# Nanobody mutations against a DUF6968 domain-containing protein

Target, a DUF6968 domain-containing protein from Pseudomonadota: MIETPFVDRRFELDGGELIVRFFAPSKAPGGEFQCPYVIGWPEREVRRYACGEDGLQALMLAMRTVHSDLVESDAYKAGRLTWCDQADLDLPPTWGVGPLYDRPPQP

Starting nanobody, numbered sequentially along the chain: QVQLVESGGGLVQPRGSLRLSCAASGFDFSKYNLSWYRQAPGKEREMVSTIGLSGDYTNYSDSVKGRFTISRDNAKNTVYLHMNSLKPEDTAVYYCNAGKRRGFPWGQGTQVTVSS

Predicted starting complex, target first:
């Protein structure tokens, strides 16, 4: 029936949340891997999937596509969409860096 | 290196006003939501107010809504908290920060004391 997302991310949007859900990649009848995802905009959900040569690539491409869609949105351009209170959404390809990954300065 | 320096606190009578400032350096201030927190003796630090990247979004805890106003000046890397109609319950050390537990160091804070 409805699949349970295997991971999600909750963004800050106008004092509420924008939830993006990713579902486990699976091999489609055509041989490609598909990673479904849902972008939970308040006014409407966007349901799509990315395709890849294997499940990992499908997931990575889903995350990259979500990143592109979010930064191109009017909400993001207006500074109303953040993650962990920062404009950097920490999605591929520029993820895994910055203050969230650095230790705080020692006194 | 990241620094957040709070100022503007003091001793004030009930129903009085104060303006707190928080000067930030060592990071791209315009890319972060800014929040004020406060911690009264024997209590946990609590969120007071948050302001979005451009200032278009603001949020306030119920206890201060209508009395406090948060603002920011990205050109000066500074966030402000205008506090009006102060009550003894507002007595606390006030802190600003750009994240919950995101590795940003806490400043020393600024003491606000409201007494009759």
């Amino acid at each position: 029936m409805i699949e349970t997302p295997f991971v999600d991310r909750r963004f800050e949007l106008d004092g509420g949340e924008l939830i993006v859900r990713f579902f486990a990649p699976s091999k489609a009848p055509g041989g490609e891997f598909q990673c479904p995802y849902v972008i939970g905009w308040p006014e409407r959900e966007v349901r799509r999937y990315a395709c890849g040569e294997d499940g990992l690539q499908a997931l990575m491409l889903a995350m990259r596509t979500v990143h592109s869609d979010l930064v191109e949105s009017d909400a993001y351009k207006a500074g109303r969409l953040t993650w962990c209170d920062q404009a950097d959404l920490d999605l591929p390809p520029t993820w895994g860096v910055g203050p969230l990954y650095d230790r705080p300065p020692q006194p | 290196q990241v620094q957040l320096v709070e100022s503007g606190g003091g001793l004030v009578q009930p129903r009085g006003s104060l303006r707190l400032s928080c000067a930030a350096s060592g990071f791209d201030f315009s890319k972060y939501n800014l929040s004020w927190y406060r911690q009264a003796p024997g209590k946990e630090r609590e969120m007071v107010s948050t302001i979005g990247l451009s200032g278009d979004y603001t949020n306030y805890s119920d206890s201060v809504k209508g009395r406090f106003t948060i603002s920011r000046d990205n050109a000066k890397n500074t966030v402000y908290l205008h506090m009006n109609s102060l009550k003894p319950e507002d007595t606390a050390v006030y802190y600003c920060n750009a994240g919950k537990r995101r590795g940003f160091p806490w400043g020393q804070g600024t003491q606000v004391t409201v007494s009759s």

All structures and outcomes here are computed predictions, and none has been confirmed by experiment.

## Asparagine 33 to methionine, glycine 99 to serine

With Met33 in CDR1 and Ser99 in CDR3, the mutant greatly underperforms the starting design in silico. Asn33 hydrogen-bonds to the target's Thr82 and Asp85 and pairs backbones with Asp85, which Gly99 only grazes. The mutant has no reliably modelled placement. Methionine cannot replace those side-chain hydrogen bonds, a plausible cost, though serine may also contribute.

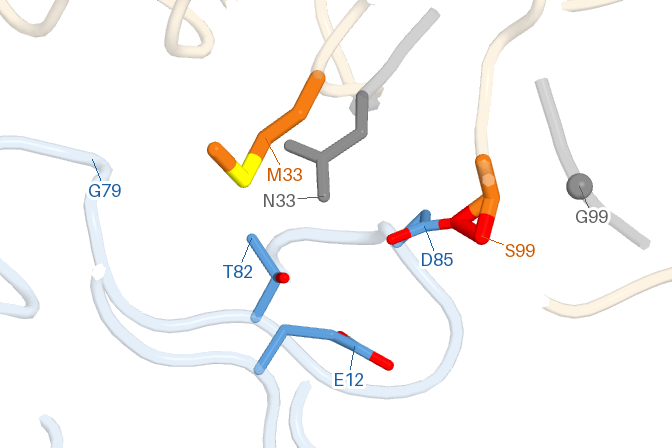
Asparagine 33 to methionine and glycine 99 to serine near target Glu12, Gly79, Thr82 and Asp85, with old side chains gray, new ones orange and target residues blue. Dashes in these pictures mark polar contacts in a single prediction; some don't hold up in repeat predictions, and the text doesn't count them.

## Leucine 53 to asparagine, arginine 102 to tyrosine

Predicted binding is sharply reduced with Asn53 in CDR2 and Tyr102 in CDR3. In the starting design, Leu53 rests against the target's Gly79, Thr82 and Ala87, and Arg102 against its Leu100. The mutant's position is uncertain. A polar amide may suit leucine's largely nonpolar patch poorly, but the mutations cannot be judged separately.

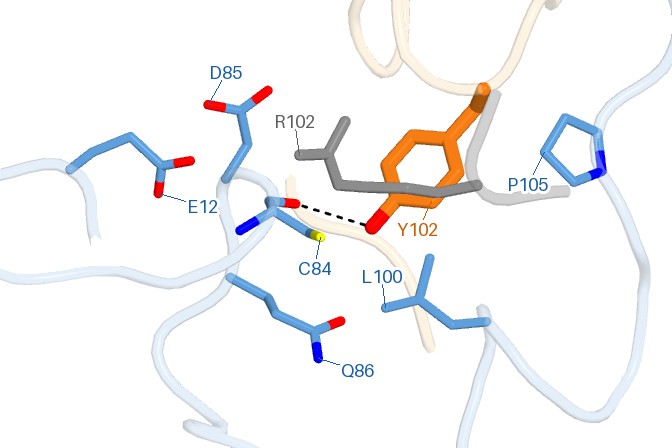
Arginine 102 to tyrosine, with target Cys84, Asp85, Gln86 and Leu100.

## Tyrosine 32 to aspartate, aspartate 56 to tyrosine

Combining Asp32 in CDR1 with Tyr56 in CDR2 is computed to be highly unfavorable. Tyr32 lies against the target's Gln86, while Asp56 only brushes its Ala78. No dependable complex emerges. Losing the ring and bringing a negative charge near an acidic stretch of the target could each matter, as could the bulk at 56.

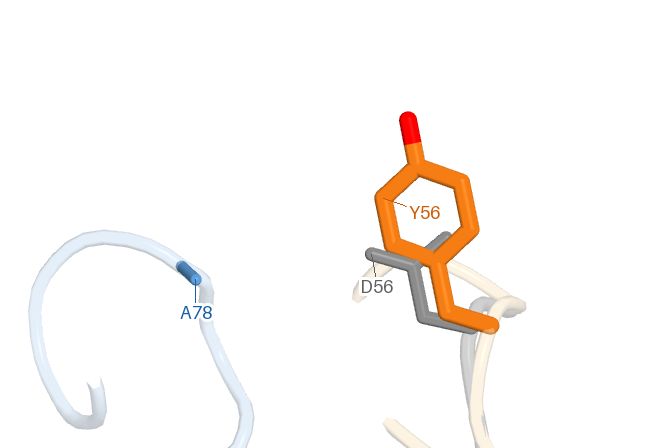
Aspartate 56 to tyrosine near target Ala78, overlaid on the earlier design's placement.

## Asparagine 33 to arginine, arginine 102 to histidine

The mutant carrying Arg33 and His102 outperforms the starting design in silico and becomes the running best. Arg33 keeps the backbone pairing with the target's Asp85 and trades asparagine's side-chain hydrogen bonds for a salt bridge to that residue. It also touches the target's Glu12 and Thr82 and hydrogen-bonds to the backbone of Asp14. A long, positive side chain seems well matched to this acidic cluster.

His102 retains the contact with target Leu100, adds contacts with Cys84 and Gln86, and hydrogen-bonds to the Cys84 backbone. Either mutation could account for the gain, and both are carried forward.

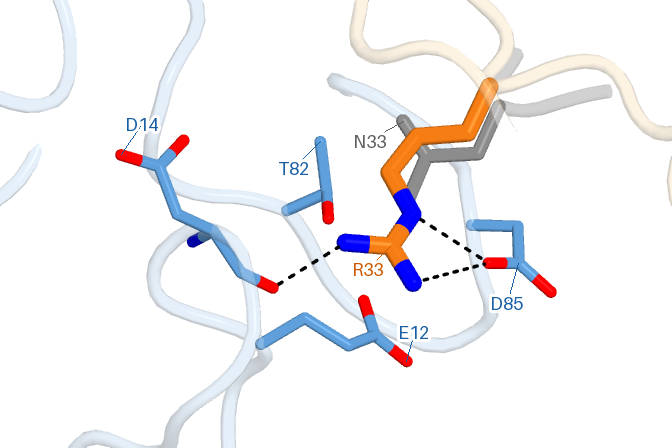
Asparagine 33 to arginine, with target Glu12, Asp14, Thr82 and Asp85.

## Arginine 33 to lysine, tyrosine 57 to histidine

Predicted affinity decreases from the running best with Lys33 and, in CDR2, His57. Lysine preserves the salt bridge to target Asp85 but loses the Glu12 contact and the bond to the Asp14 backbone. His57 gains a hydrogen bond to target Asp14 but gives up tyrosine's contact with Gly15. Charge alone may be insufficient at 33, or the smaller ring may cover too little.

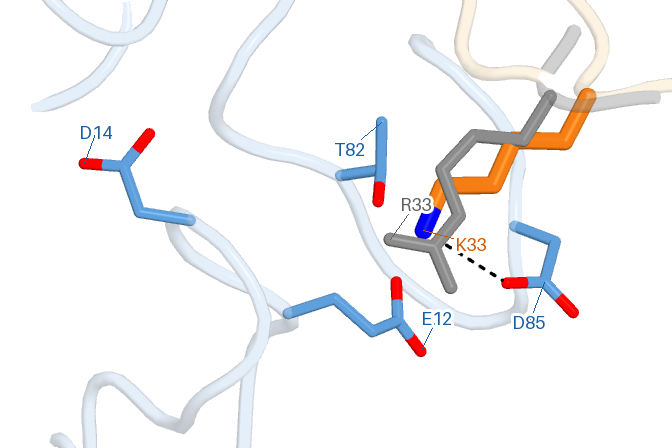
Arginine 33 to lysine, with target Glu12, Asp14, Thr82 and Asp85.

## Tyrosine 32 to lysine, alanine 98 to asparagine

The Lys32 and Asn98 mutant is far inferior by the score, and its placement is unresolved. It removes the ring lying on target Gln86 and enlarges a CDR3 residue that just reaches target Asp85. Neither charge has fared well at 32, which suggests that the ring matters, although each was tried alongside another mutation.

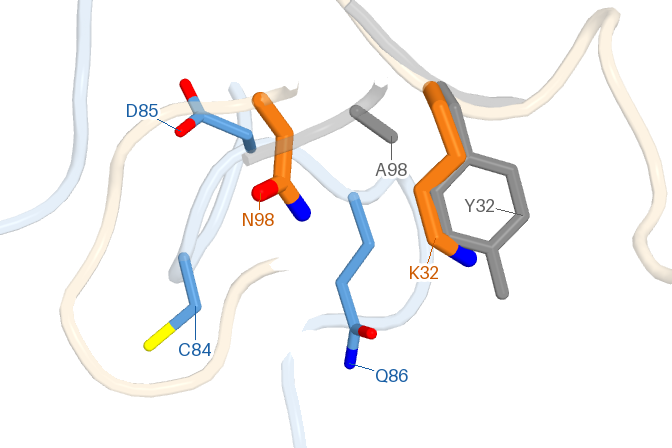
Tyrosine 32 to lysine and alanine 98 to asparagine, with target Cys84, Asp85 and Gln86.

## Arginine 33 to tyrosine, arginine 101 to phenylalanine

Introducing Tyr33 and Phe101 greatly reduces predicted binding. In the running best, Arg101 of CDR3 forms salt bridges with the target's Glu12 and Asp85 and touches Cys84, so it shares an acidic site with Arg33. Replacing both with neutral rings removes that charge pairing, which may explain why no convincing complex is modelled.

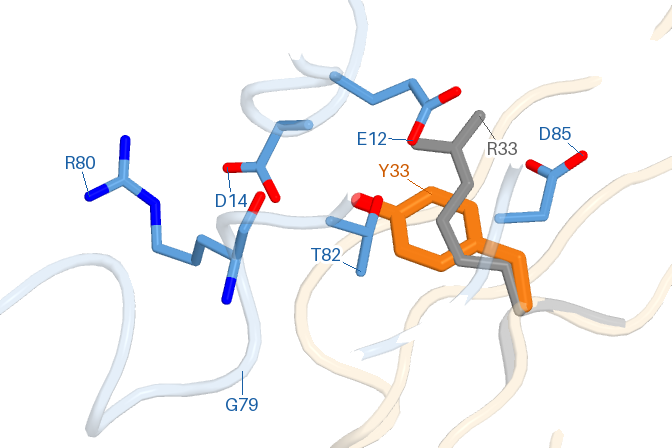
Arginine 33 to tyrosine near target Glu12, Asp14, Thr82 and Asp85, overlaid on the earlier design's placement.

## Arginine 33 to tryptophan, tyrosine 57 to glutamine

With Trp33 and Gln57, the mutant falls far below the running best by the score and has no trustworthy placement. Tryptophan cannot form arginine's salt bridge to target Asp85, and glutamine lacks the flat face that tyrosine presents to target Asp14 and Gly15. Either loss could be responsible.

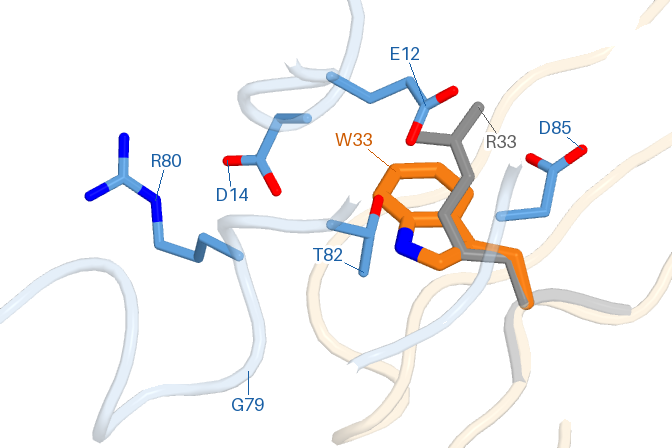
Arginine 33 to tryptophan near target Glu12, Asp14, Thr82 and Asp85, overlaid on the earlier design's placement.

## Tyrosine 57 to isoleucine, glycine 103 to phenylalanine

Pairing Ile57 with Phe103 in CDR3 is computed to be strongly unfavorable. Tyr57 covers target Asp14 and Gly15, and the binder's Gly103 hydrogen-bonds through its backbone to the target's Arg103. The mutant cannot be placed with confidence. Branched isoleucine may be a poor stand-in for a ring, or phenylalanine may disturb CDR3.

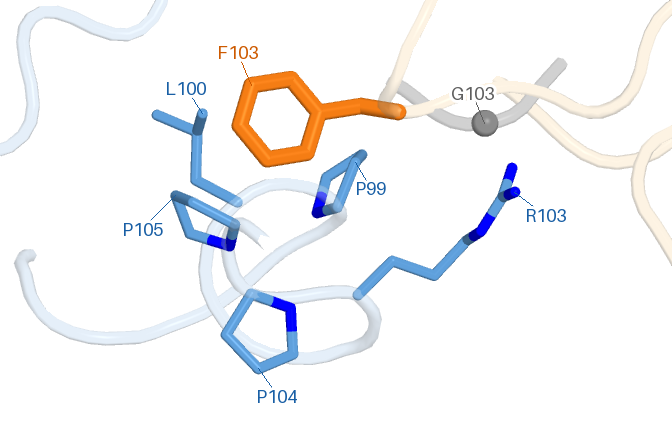
Glycine 103 to phenylalanine, with target Pro99, Leu100, Arg103, Pro104 and Pro105.

## Arginine 33 to lysine, glycine 103 to threonine

The mutant with Lys33 and Thr103 underperforms by a wide margin in silico, leaving its contacts uncertain. Lys33 still yielded a modelled complex when paired with His57, so suspicion falls partly on threonine, whose branching could alter the backbone that meets target Arg103. Its effect is not isolated, however.

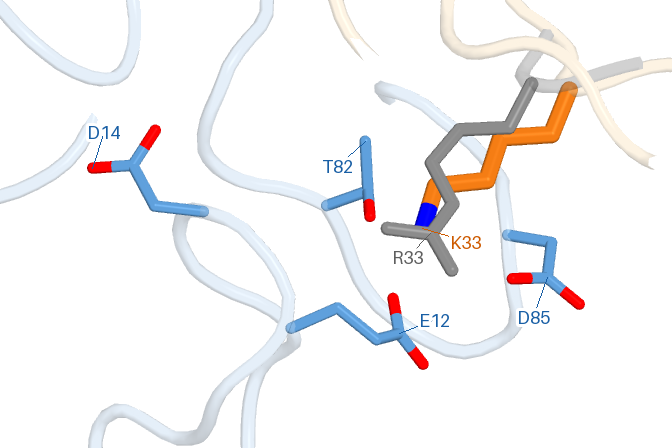
Arginine 33 to lysine, with target Glu12, Asp14, Thr82 and Asp85.

## Leucine 53 to threonine

Thr53 alone causes a large decrease in predicted affinity. Leucine spans the target's Gly79, Thr82 and Ala87, whereas the mutant finds no reliable fit. Threonine is shorter and more polar, so the likely lesson is that this patch needs a hydrophobic side chain with enough reach. That also fits the earlier Asn53 result.

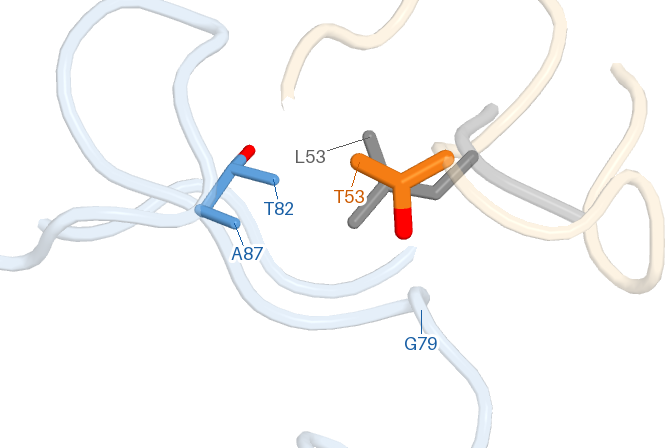
Leucine 53 to threonine, with target Gly79, Thr82 and Ala87.

## Tyrosine 57 to serine

Ser57, also a single mutation, is far inferior by the score. The tyrosine ring lies over target Asp14 and Gly15, and without it the complex is not reliably predicted. Serine keeps a hydroxyl but little else, suggesting that the ring's surface is what counts. Glycine, having no side chain, exposes backbone that a flat ring can cover.

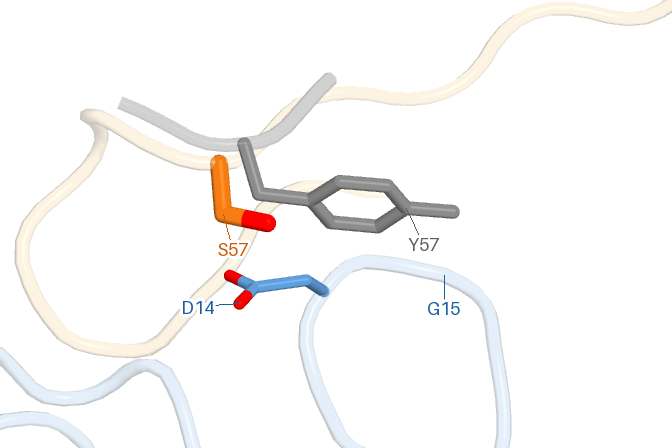
Tyrosine 57 to serine, with target Asp14 and Gly15.

## Serine 54 to alanine, glycine 103 to asparagine

Predicted binding is essentially unchanged with Ala54 in CDR2 and Asn103, and neither is kept. Alanine, like serine, only skims target Ala78. Asn103 loses the backbone hydrogen bond to target Arg103 and lightly touches that residue and Pro104, while the binder's Phe104 gains contact with target Pro99. These changes may offset each other, and glycine is evidently not required at 103.

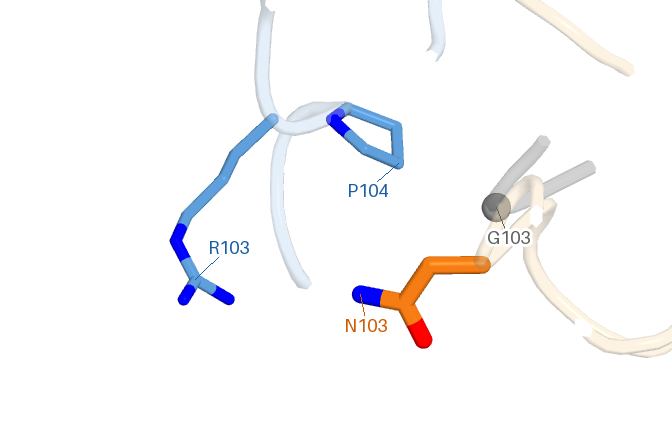
Glycine 103 to asparagine, with target Arg103 and Pro104.

## Tyrosine 57 to phenylalanine

With Phe57 alone, predicted affinity increases, making this mutant the running best. The ring still covers target Asp14 and Gly15, so tyrosine's hydroxyl appears dispensable. Elsewhere, the binder's Ala98 settles against target Asp85 and its Arg101 against target Leu100. The contacts at 57 do not explain the gain, but the series points to a six-membered aromatic ring here.

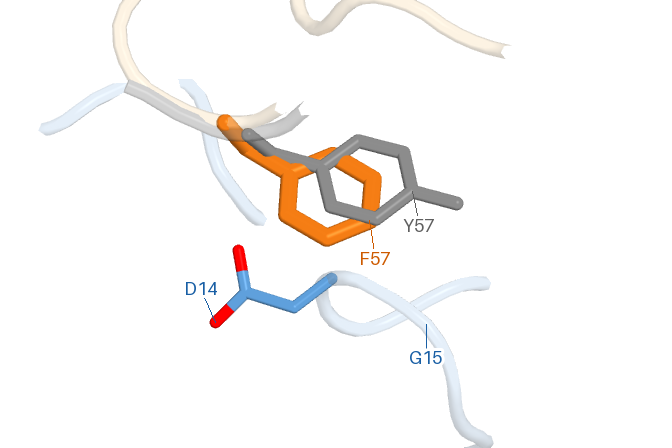
Tyrosine 57 to phenylalanine, with target Asp14 and Gly15.

## Asparagine 59 to histidine, arginine 101 to glutamate

The mutant bearing His59 in CDR2 and Glu101 heavily underperforms the running best in silico. Asn59 grazes target Gly15, while histidine makes no consistent contact. Arg101, by now resting on target Cys84 and Leu100, gives way to a negative charge near target Asp85.

The binder's Arg33 gains contact with target Thr82, but its Ala98 loses Asp85 and its Lys100 loses both Cys84 and Asp85. Repulsion that unsettles CDR3 is a reasonable inference, though His59 may share the cost.

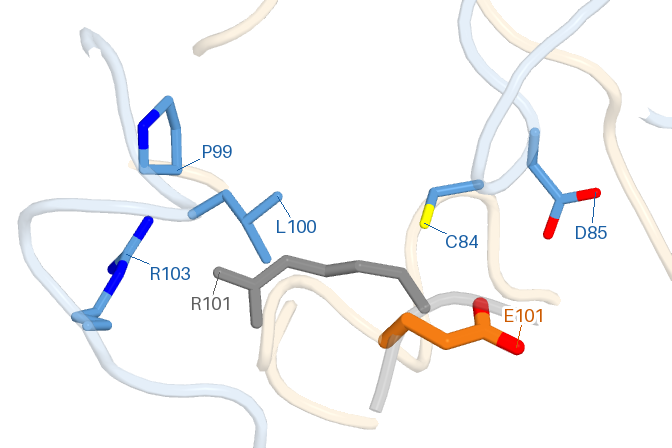
Arginine 101 to glutamate, with target Cys84, Asp85, Pro99, Leu100 and Arg103.

## Leucine 53 to asparagine, arginine 101 to serine

Asn53 together with Ser101 is computed to be very unfavorable, and no credible placement results. Leucine's nonpolar cover of target Gly79, Thr82 and Ala87 is removed, along with arginine's reach to target Cys84 and Leu100. Given the Thr53 result, the mutation at 53 might suffice, so little can be concluded about serine.

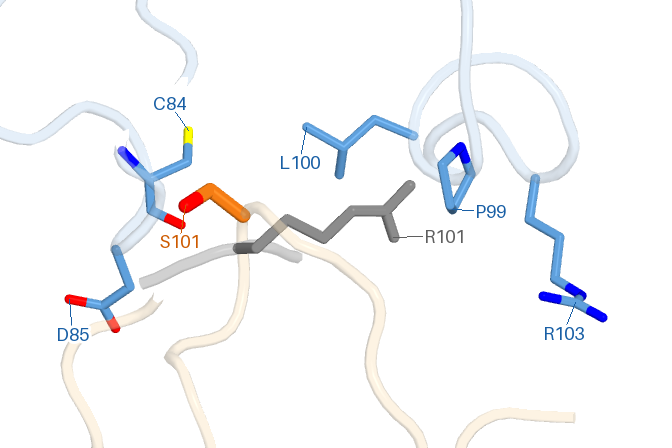
Arginine 101 to serine near target Cys84, Asp85 and Leu100, overlaid on the earlier design's placement.

## Serine 54 to isoleucine, glycine 103 to proline

Predicted binding is improved with Ile54 and Pro103, and both enter the running best. Isoleucine, like serine, makes only glancing contact with target Ala78. Gly103 has no stable contact in the preceding design, whereas Pro103 lies against target Gln106 and hydrogen-bonds through its backbone to target Arg103.

The binder's Arg101 moves from target Cys84 and Leu100 to target Pro105, and its Ala98 leaves Asp85. In CDR1, Tyr32 gains a hydrogen bond to target Gln86 and Arg33 gains contact with target Thr82. Proline may hold CDR3 in a shape that suits the target's proline-rich tail, but neither mutation is tested alone.

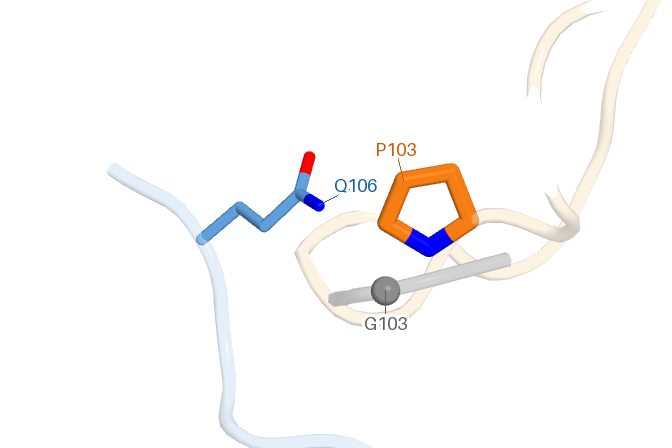
Glycine 103 to proline beside target Gln106, with the old binder overlaid on the new placement.

## Arginine 33 to asparagine, isoleucine 54 to asparagine

Predicted affinity decreases steeply with asparagine at both 33 and 54. Asn33 recovers its hydrogen bonds to target Thr82 and Asp85 but forfeits the salt bridge and the reach to Glu12 and Asp14. Asn54 bonds to the backbone of target Ala78, and the binder's Lys100 gains a salt bridge to target Glu12, while Tyr32 loses its hydrogen bond to target Gln86. The new polar contacts apparently cannot compensate, which fits an important role for Arg33 without proving it.

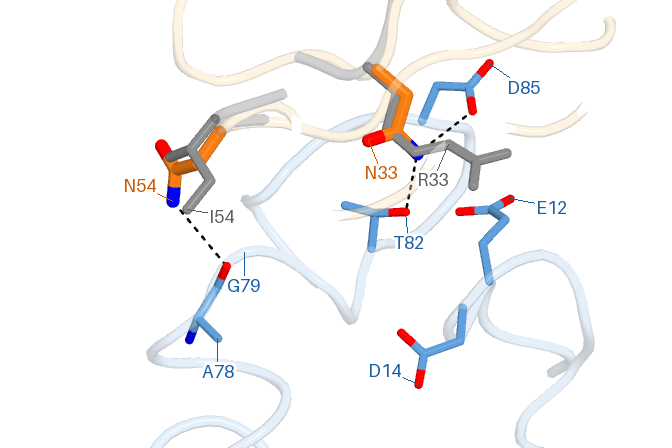
Arginine 33 to asparagine and isoleucine 54 to asparagine, with target Glu12, Asp14, Ala78, Thr82 and Asp85.

## Isoleucine 54 to leucine, proline 105 to arginine

The mutant with Leu54 and, in CDR3, Arg105 is greatly inferior by the score. Leucine sits more firmly on target Ala78, and arginine, like the proline it replaces, scarcely reaches target Arg103. The losses lie elsewhere: the binder's Tyr32 drops its hydrogen bond to target Gln86, and its Lys100 loses contact with target Glu12 and Cys84. Removing proline may loosen CDR3, but the contacts at the mutated positions leave the drop unexplained.

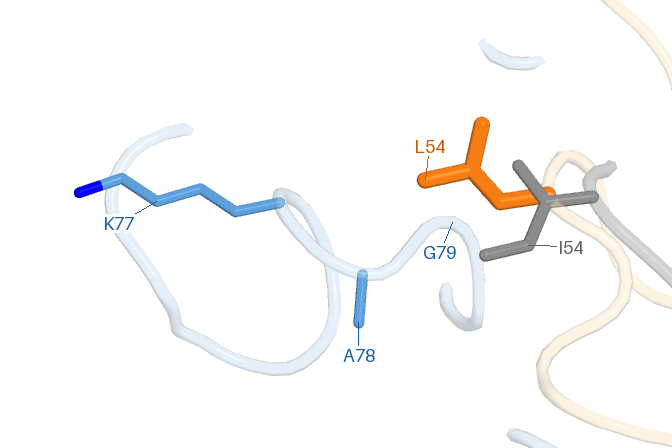
Isoleucine 54 to leucine, with target Lys77, Ala78 and Gly79.

## The final design and what the target favors

The best design overall carries Arg33, Ile54, Phe57, His102 and Pro103. It far outperforms the starting design in silico, and its interface is predicted with confidence.

Final sequence: QVQLVESGGGLVQPRGSLRLSCAASGFDFSKYRLSWYRQAPGKEREMVSTIGLIGDFTNYSDSVKGRFTISRDNAKNTVYLHMNSLKPEDTAVYYCNAGKRHPFPWGQGTQVTVSS

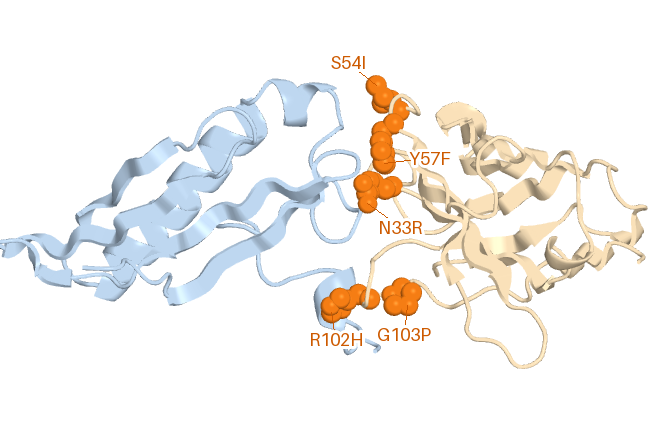
The whole final complex, with the target pale blue, the binder pale orange and side chains that differ from the start as orange spheres.

The predictions favor positive charge around the target's Asp85 and Glu12. Arginine is the preferred binder residue at 33, where it also reaches the Asp14 backbone. The binder's Lys100 forms a further salt bridge to Asp85, and its Gly99 bonds to that residue through the backbone.

Around this center, they favor hydrophobic Leu53 on target Gly79 and Thr82, and an aromatic ring at 57, preferably phenylalanine, on target Asp14 and Gly15. Tyr32 meets target Gln86, and Lys31 pairs backbones with target Ala87. The binder's Arg101, His102, Pro103 and Phe104 follow the target's tail from Leu100 to Pro107, with hydrogen bonds that all involve backbone atoms.

The clearest things to avoid, supported by single mutations, are small polar residues at 53 and 57. Paired mutations also argue against replacing Arg33 or Tyr32, placing an acid at 101 or removing the binder's Pro105. Closer contact with target Ala78 brings no predicted benefit in the combinations tried.